Biochemist: The target is a DUF6922 domain-containing protein from the Microgenomates group, or possibly one domain of it: MGMVPKRLQAVLWSVGTDKLDLQRDKDYIIHQILAYGRWEDIKWLFSTYGMSQVKDVFVKHPAKDYYPAGFKFVSKILLRVGDALDFQKYDRFAPRVIG

The starting binder is a nanobody, numbered sequentially along its chain: EVQLVESGGGLVQPGGSLRLSCTASGMTSDDYVLGWYRQAPGNQRELAATIMFNDFTNYADSVKGRFTISRDKNTVYLQMNSLKPEDTAVYYCHLAKYLHTRENYEYWGQGTQVTVSS

Predicted starting complex, target first:
Amino acid sequence: MGMVPKRLQAVLWSVGTDKLDLQRDKDYIIHQILAYGRWEDIKWLFSTYGMSQVKDVFVKHPAKDYYPAGFKFVSKILLRVGDALDFQKYDRFAPRVIG
Amino acid sequence: EVQLVESGGGLVQPGGSLRLSCTASGMTSDDYVLGWYRQAPGNQRELAATIMFNDFTNYADSVKGRFTISRDKNTVYLQMNSLKPEDTAVYYCHLAKYLHTRENYEYWGQGTQVTVSS
Repeated sequence: MGMVPKRLQAVLWSVGTDKLDLQRDKDYIIHQILAYGRWEDIKWLFSTYGMSQVKDVFVKHPAKDYYPAGFKFVSKILLRVGDALDFQKYDRFAPRVIG
Repeated sequence: EVQLVESGGGLVQPGGSLRLSCTASGMTSDDYVLGWYRQAPGNQRELAATIMFNDFTNYADSVKGRFTISRDKNTVYLQMNSLKPEDTAVYYCHLAKYLHTRENYEYWGQGTQVTVSS
């Protein structure tokens, strides 16, 4: 199991990279990089987890981290899962559902 | 200005092969995904294949195993083997630039005709 590169600290701002675990923190790492990462960070993500794991987390464990354009690119272009997904579950600015 | 120029289309018999190429120009960086889409008469444009860094690829189920996408810098290729009449379509080169905070980041070529005569 590799370590999280120190250069990712700016995009993985909630936890120090020396404290992150690739398996335990997988959902956080994947969403943060897909939502906020640079192209080189996206390359690292796919090399680390593979397309299947990234797609699985994105589809099955949505997170409200995304601007509309970012969600479109990730879902339509990177992962090719777009049309079946509810953007409201990924929208950074969507109101919280009470109850 | 981003421009995409396709070539390699033509007429081929069933079971034959063709190789499409597309060269992207006007890019200042390598942060994009290249691909091939196709549109048969009366149908919607659909994905055939895409490629990004480290040879990560996506294929439509209908072409998997018969088509191979590859990339050399700004040029993308589609090797089409075991061609069938249902592969007849205009094939479009596609470029999607990574700009997750912006819109209208897709670019299209003008298309090249592939005809598989039965």

Structural biologist: All the structures and binding effects we discuss are predicted, not measured.

Biochemist: What does Met52Ser + His100Tyr do to the nanobody?

Structural biologist: Predicted binding is far weaker, and the variant has no reliable placement on the target. Met52 in CDR2 rests against target Phe46, while His100 in CDR3 skims target Ala35 to Gly37, Ala69 and Gly70. Serine may give up a greasy contact, or tyrosine may crowd that surface; the pair doesn't tell us which.

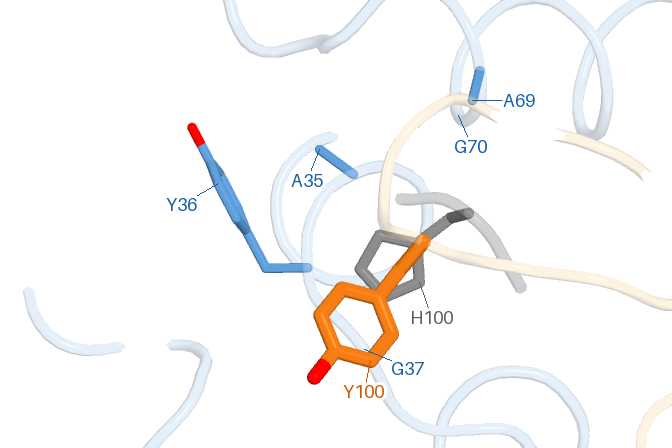
His100Tyr overlaid on the earlier design's pose near target Tyr36, Gly37 and Ala69, with the old side chain gray, the new one orange and target residues blue. These views use one predicted model apiece and draw its polar contacts as dashes; the discussion ignores those that don't recur across predictions.

Biochemist: And Asp30Gln + Asp31Met + Phe56Val?

Structural biologist: That falls far behind in the prediction, again without a dependable pose. In CDR1, Asp30 makes a backbone hydrogen bond with target Trp39 and a salt bridge with target Lys43, and Asp31 leans on that tryptophan. Phe56 in CDR2 meets target Phe46. Two charges and an aromatic ring disappear together, so no single swap takes the blame.

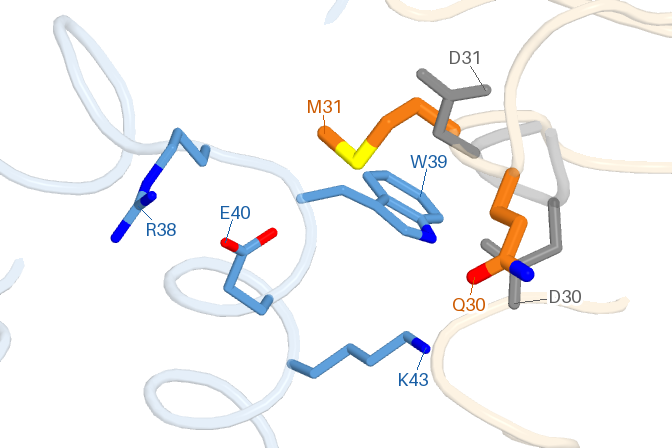
Asp30Gln and Asp31Met overlaid on the earlier design's pose, near target Trp39, Glu40 and Lys43.

Biochemist: What about Arg102Thr in CDR3?

Structural biologist: It is predicted to be neutral. The arginine only grazes target Ala69, and threonine makes no lasting contact, so there seems little to lose. We keep the starting design.

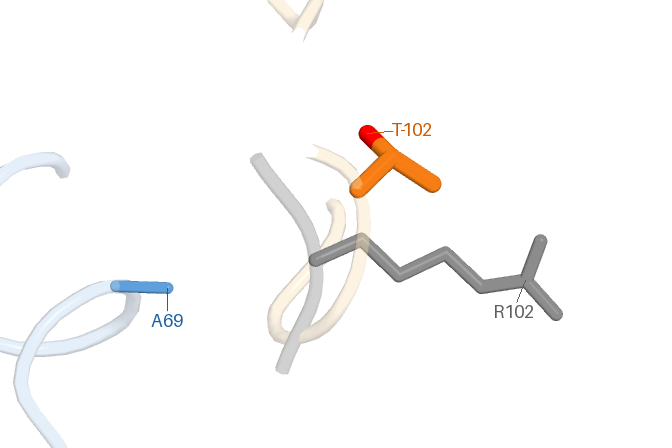
Arg102Thr beside target Ala69.

Biochemist: How does Lys97Arg, in the same loop, compare?

Structural biologist: It ranks about level and isn't adopted. Either side chain just brushes target Phe73, and the positive charge is preserved. Binder Phe53 loses touch with target Ile42, at no evident cost.

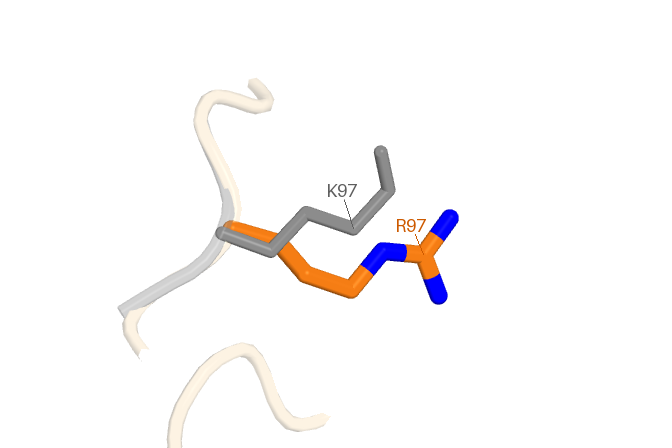
Lys97Arg, with no target residue near enough to be drawn.

Biochemist: And Glu106Val?

Structural biologist: It underperforms in silico. This CDR3 glutamate forms a salt bridge with target Lys76, whereas valine is uncharged and finds no partner. Binder Asn104 gains a hydrogen bond to the backbone of target Ala69, but that apparently doesn't repay the lost charge pair.

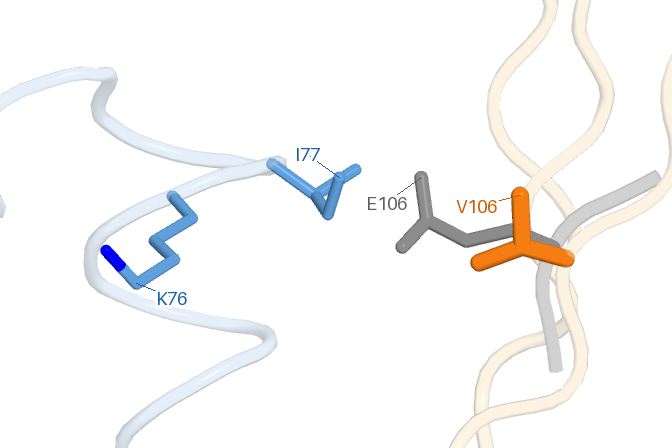
Glu106Val near target Lys76 and Ile77.

Biochemist: What happens with Asn58Gln in CDR2?

Structural biologist: Predicted binding is stronger, making this the best design so far. Asparagine already lies against target Arg80. Glutamine keeps that contact and adds a hydrogen bond to the backbone of target Leu78. Its extra methylene probably brings the same amide group within reach. The next variants are built on Gln58.

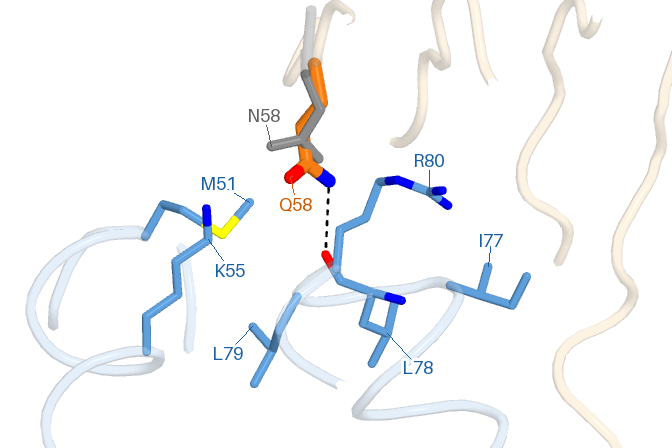
Asn58Gln among target Met51, Lys55, Leu78 and Arg80.

Biochemist: How does Tyr98Asn fare on that background?

Structural biologist: It ranks lower. Tyr98 in CDR3 hydrogen-bonds to the backbone of target Gly37 and nestles among target Arg38, Trp39, Ile42 and Phe73. Asparagine retains only the Phe73 contact, and binder Asp30 loses its links to target Trp39 and Lys43. Binder Met52 picks up target Trp39 and Ile42, yet a small polar residue seems unable to replace the ring in this largely hydrophobic site.

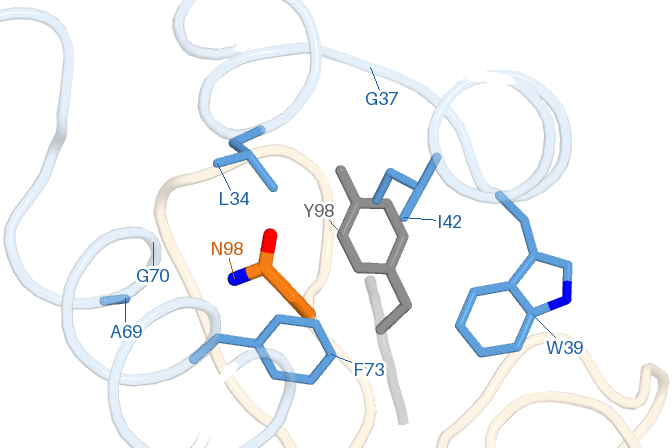
Tyr98Asn near target Gly37, Trp39, Ile42 and Phe73.

Biochemist: And His94Arg + Tyr98Asp + Tyr105Ala, all in CDR3?

Structural biologist: The combination is predicted to be strongly deleterious, and no trustworthy pose emerges. Beforehand, His94 lightly touches target Ile77, and both tyrosines contact target Phe73. Removing their rings and putting a charge at 98 plausibly spoils the hydrophobic fit, though the effects can't be separated.

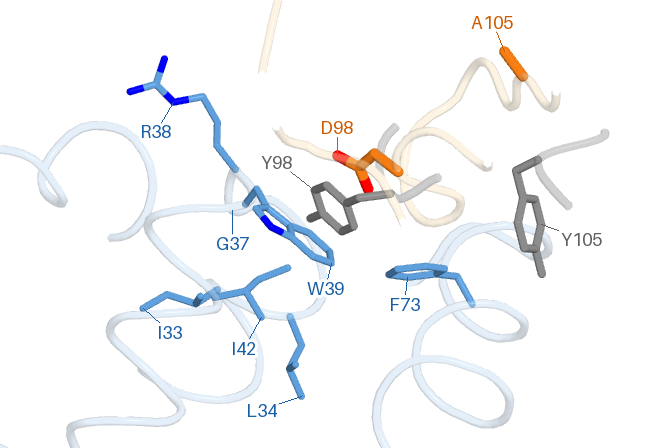
Tyr98Asp and Tyr105Ala, with target Gly37, Trp39, Ile42 and Phe73.

Biochemist: What does Phe53Gly do in CDR2?

Structural biologist: It comes out behind in the prediction. Phe53 lies along a target helix, covering Trp39, Ile42, Lys43 and Phe46. Glycine has no side chain to cover them, which probably explains the drop. Binder Met52 gains contact with target Trp39, while the salt bridge from binder Asp30 is lost.

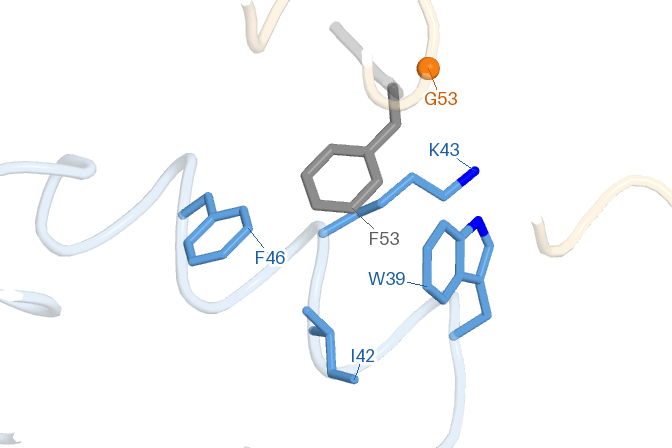
Phe53Gly facing target Trp39, Ile42, Lys43 and Phe46.

Biochemist: And Phe53Thr?

Structural biologist: This too underperforms in silico. Threonine manages only a glancing contact with target Lys43, and binder Met52 and Asp30 respond as they do with glycine. A short, branched side chain appears too small to span that helix face.

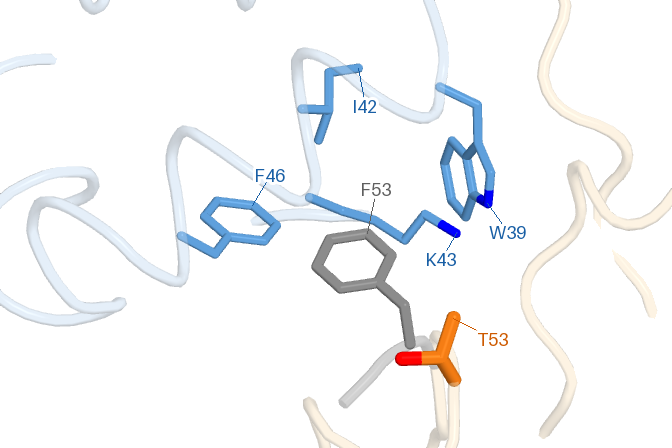
Phe53Thr with target Trp39, Ile42, Lys43 and Phe46.

Biochemist: How about Phe53Leu + Lys97Arg + Tyr98Phe?

Structural biologist: Predicted binding is much weaker. Leu53 keeps target Trp39 and Lys43 but misses Ile42 and Phe46. Phe98 keeps the tyrosine's neighbors but, lacking the hydroxyl, loses the hydrogen bond to target Gly37. Binder Asp30 also loses its salt bridge. Arg97 still just brushes target Phe73 and was neutral alone, so I suspect the other two swaps, conservative as they look.

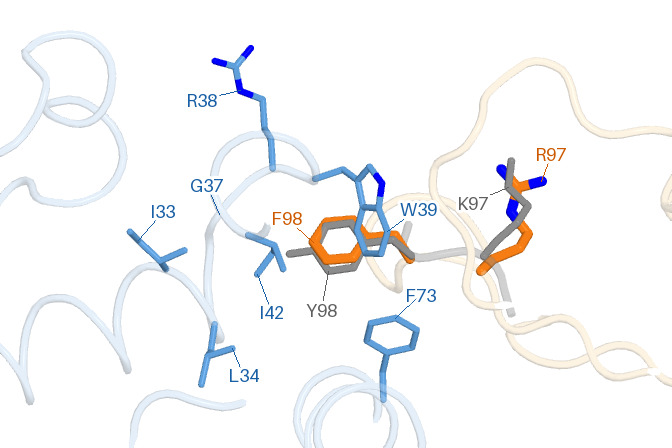
Tyr98Phe and Lys97Arg, with target Gly37, Trp39, Ile42 and Phe73.

Biochemist: And His94Ser + Tyr98Lys?

Structural biologist: That pair ranks far lower. Ser94 gives up the faint contact with target Ile77. Lys98 still meets target Phe73 and hydrogen-bonds to the backbone of target Leu34, but abandons the tyrosine's other partners. Binder Asp30 comes unfastened, despite new contacts from binder Met52, Thr101 and Arg102. A flexible, charged chain is probably a poor substitute for the ring, although Ser94 may contribute.

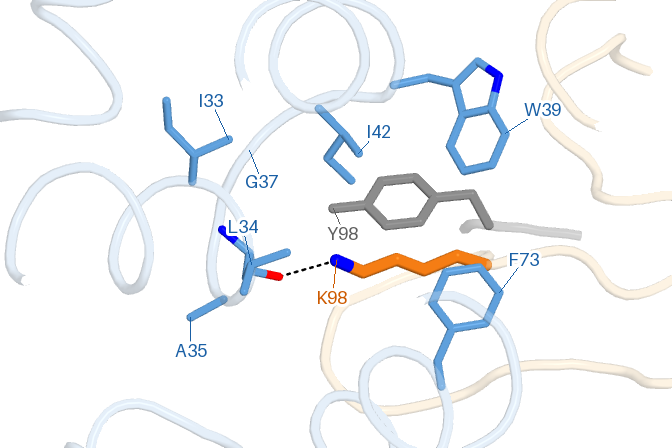
Tyr98Lys near target Leu34, Gly37, Trp39 and Phe73.

Biochemist: What is the effect of Met52Phe?

Structural biologist: Predicted binding is essentially unchanged. Methionine now touches target Phe46 and Leu78, and phenylalanine adds target Trp39 and Met51. However, binder Phe53 loses target Phe46, and binder Asp30 loses its salt bridge. The larger ring seems to redistribute contacts without net benefit, so Met52 stays.

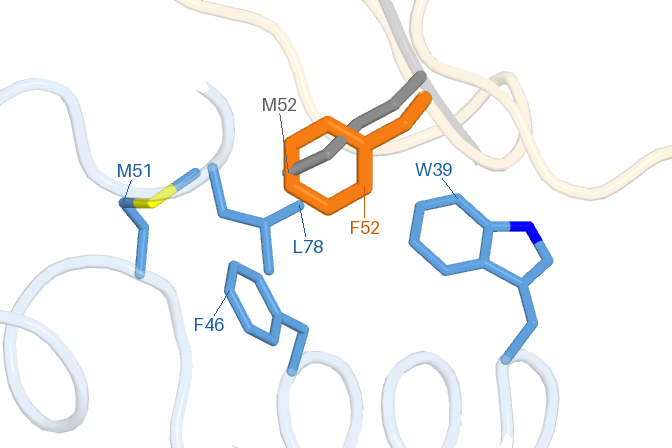
Met52Phe among target Trp39, Phe46, Met51 and Leu78.

Biochemist: And Thr50Asp + Tyr98Trp?

Structural biologist: It draws level in the prediction and isn't carried forward. In CDR2, Asp50 turns a marginal contact with target Arg80 into a salt bridge. Trp98 preserves the hydrogen bond to target Gly37 and most of the packing, trading target Arg38 for Val74 and Leu78. Other contacts shift too, with binder Asp30 losing its salt bridge and binder Phe53 leaving target Phe46. Tryptophan, an aromatic that can also donate a hydrogen bond, looks tolerable here, but one swap could be masking the other.

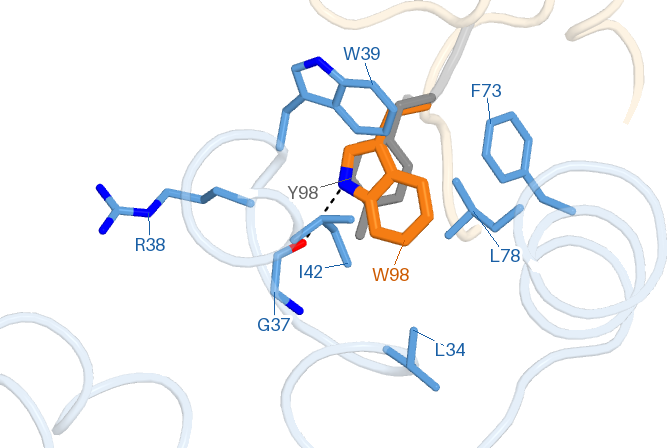
Tyr98Trp with target Gly37, Trp39, Ile42, Phe73 and Leu78.

Biochemist: Where does Phe53Tyr land?

Structural biologist: It lands behind the best design so far in the prediction. Tyrosine retains only target Lys43 from the phenylalanine's partners. Binder Met52 takes up target Trp39 and Ile42, and binder Asp30 loses both its links. Perhaps the hydroxyl cannot be accommodated and displaces the ring. With glycine and threonine, this suggests the site needs both bulk and a close nonpolar fit.

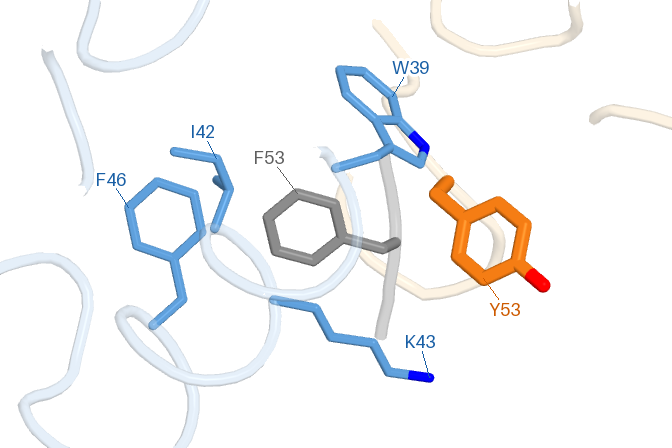
Phe53Tyr beside target Trp39, Ile42, Lys43 and Phe46.

Biochemist: And Phe56Gly?

Structural biologist: It is predicted to be deleterious. The ring lies against target Phe46 and Met51, and glycine leaves no lasting contact, although binder Met52 gains target Trp39. Lost hydrophobic cover is the likely cause, perhaps with a floppier CDR2.

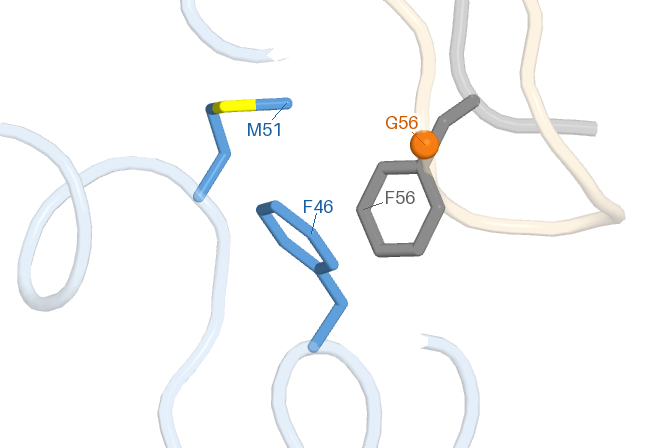
Phe56Gly near target Phe46 and Met51.

Biochemist: What about Thr101Ser + Asn104Phe in CDR3?

Structural biologist: It outperforms in silico and becomes the best design so far. Neither old residue holds a consistent contact in the design it replaces. Now Ser101 forms a backbone-to-backbone hydrogen bond with target Gly70, and Phe104 settles against target Ala69, Lys72 and Phe73. Binder Arg102 also gains packing and a hydrogen bond with target Tyr67. The ring may cover unused nonpolar surface while serine lets the loop sit closer, but neither swap is tested alone.

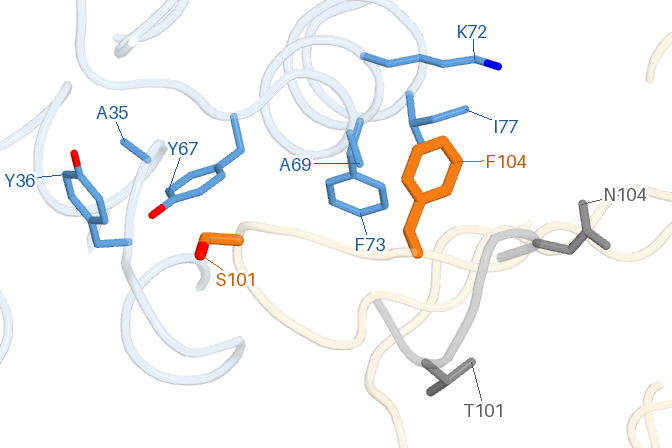
Asn104Phe and Thr101Ser, with the old binder overlaid on the new pose, near target Tyr67, Ala69, Lys72 and Phe73.

Biochemist: And adding Asn54Phe + Phe56Ile + Glu103Ala to that?

Structural biologist: This comes out ahead in the prediction, and all three are kept. In CDR2, Phe54 replaces a hydrogen bond to target Ser47 with packing against Ser47 and Lys43. Ile56 lets go of target Met51 but, unlike glycine, holds Phe46. Position 103 in CDR3 only grazes target Ala69 either way, so its contacts explain little. Broader coverage of the helix could be the reason, though the credit belongs to the set.

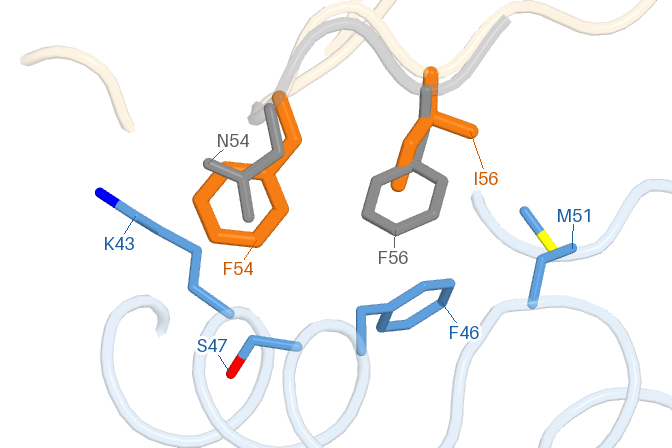
Asn54Phe and Phe56Ile, with target Lys43, Phe46, Ser47 and Met51.

Biochemist: Which design is best overall?

Structural biologist: That one, carrying Asn54Phe + Phe56Ile + Asn58Gln + Thr101Ser + Glu103Ala + Asn104Phe. Its predicted binding is far stronger than the starting design's, and its interface is modelled with confidence. The sequence is: EVQLVESGGGLVQPGGSLRLSCTASGMTSDDYVLGWYRQAPGNQRELAATIMFFDITQYADSVKGRFTISRDKNTVYLQMNSLKPEDTAVYYCHLAKYLHSRAFYEYWGQGTQVTVSS

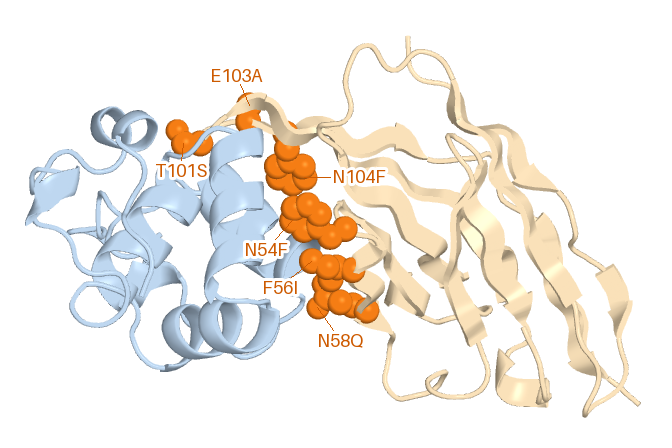
The whole final complex, with the target pale blue, the binder pale orange and the side chains that differ from the start shown as orange spheres.

Biochemist: So what does this target want from a binder?

Structural biologist: The predictions favor aromatic cover for the target's hydrophobic helix faces, secured by hydrogen bonds to its backbone. Binder Phe53 spans target Trp39, Ile42, Lys43 and Phe46. Binder position 98 suits a large ring that also donates a hydrogen bond to target Gly37, as tyrosine does. Around these, the favored design has hydrophobic residues at 52, 54 and 56, and Phe104 against target Phe73, with Ser101 bonding to target Gly70, although several of these arrive only in combination.

At the polar edge, glutamine is preferred to asparagine at binder position 58, where it finally reaches target Lys55 as well as the Leu78 backbone. Binder Asp30 pairs with target Lys43, but it sits near the like charge of target Glu40, and some neutral variants do without that salt bridge. Binder Glu106 seems worth keeping, though its pairing with target Lys76 is not evident in the final model.

The predictions argue against shrinking binder Phe53 or giving it a hydroxyl, putting small polar or charged residues at 98, stripping the side chain from 56, and placing valine at 106. Extra contacts alone aren't enough either, since they can come at the expense of a neighbor's.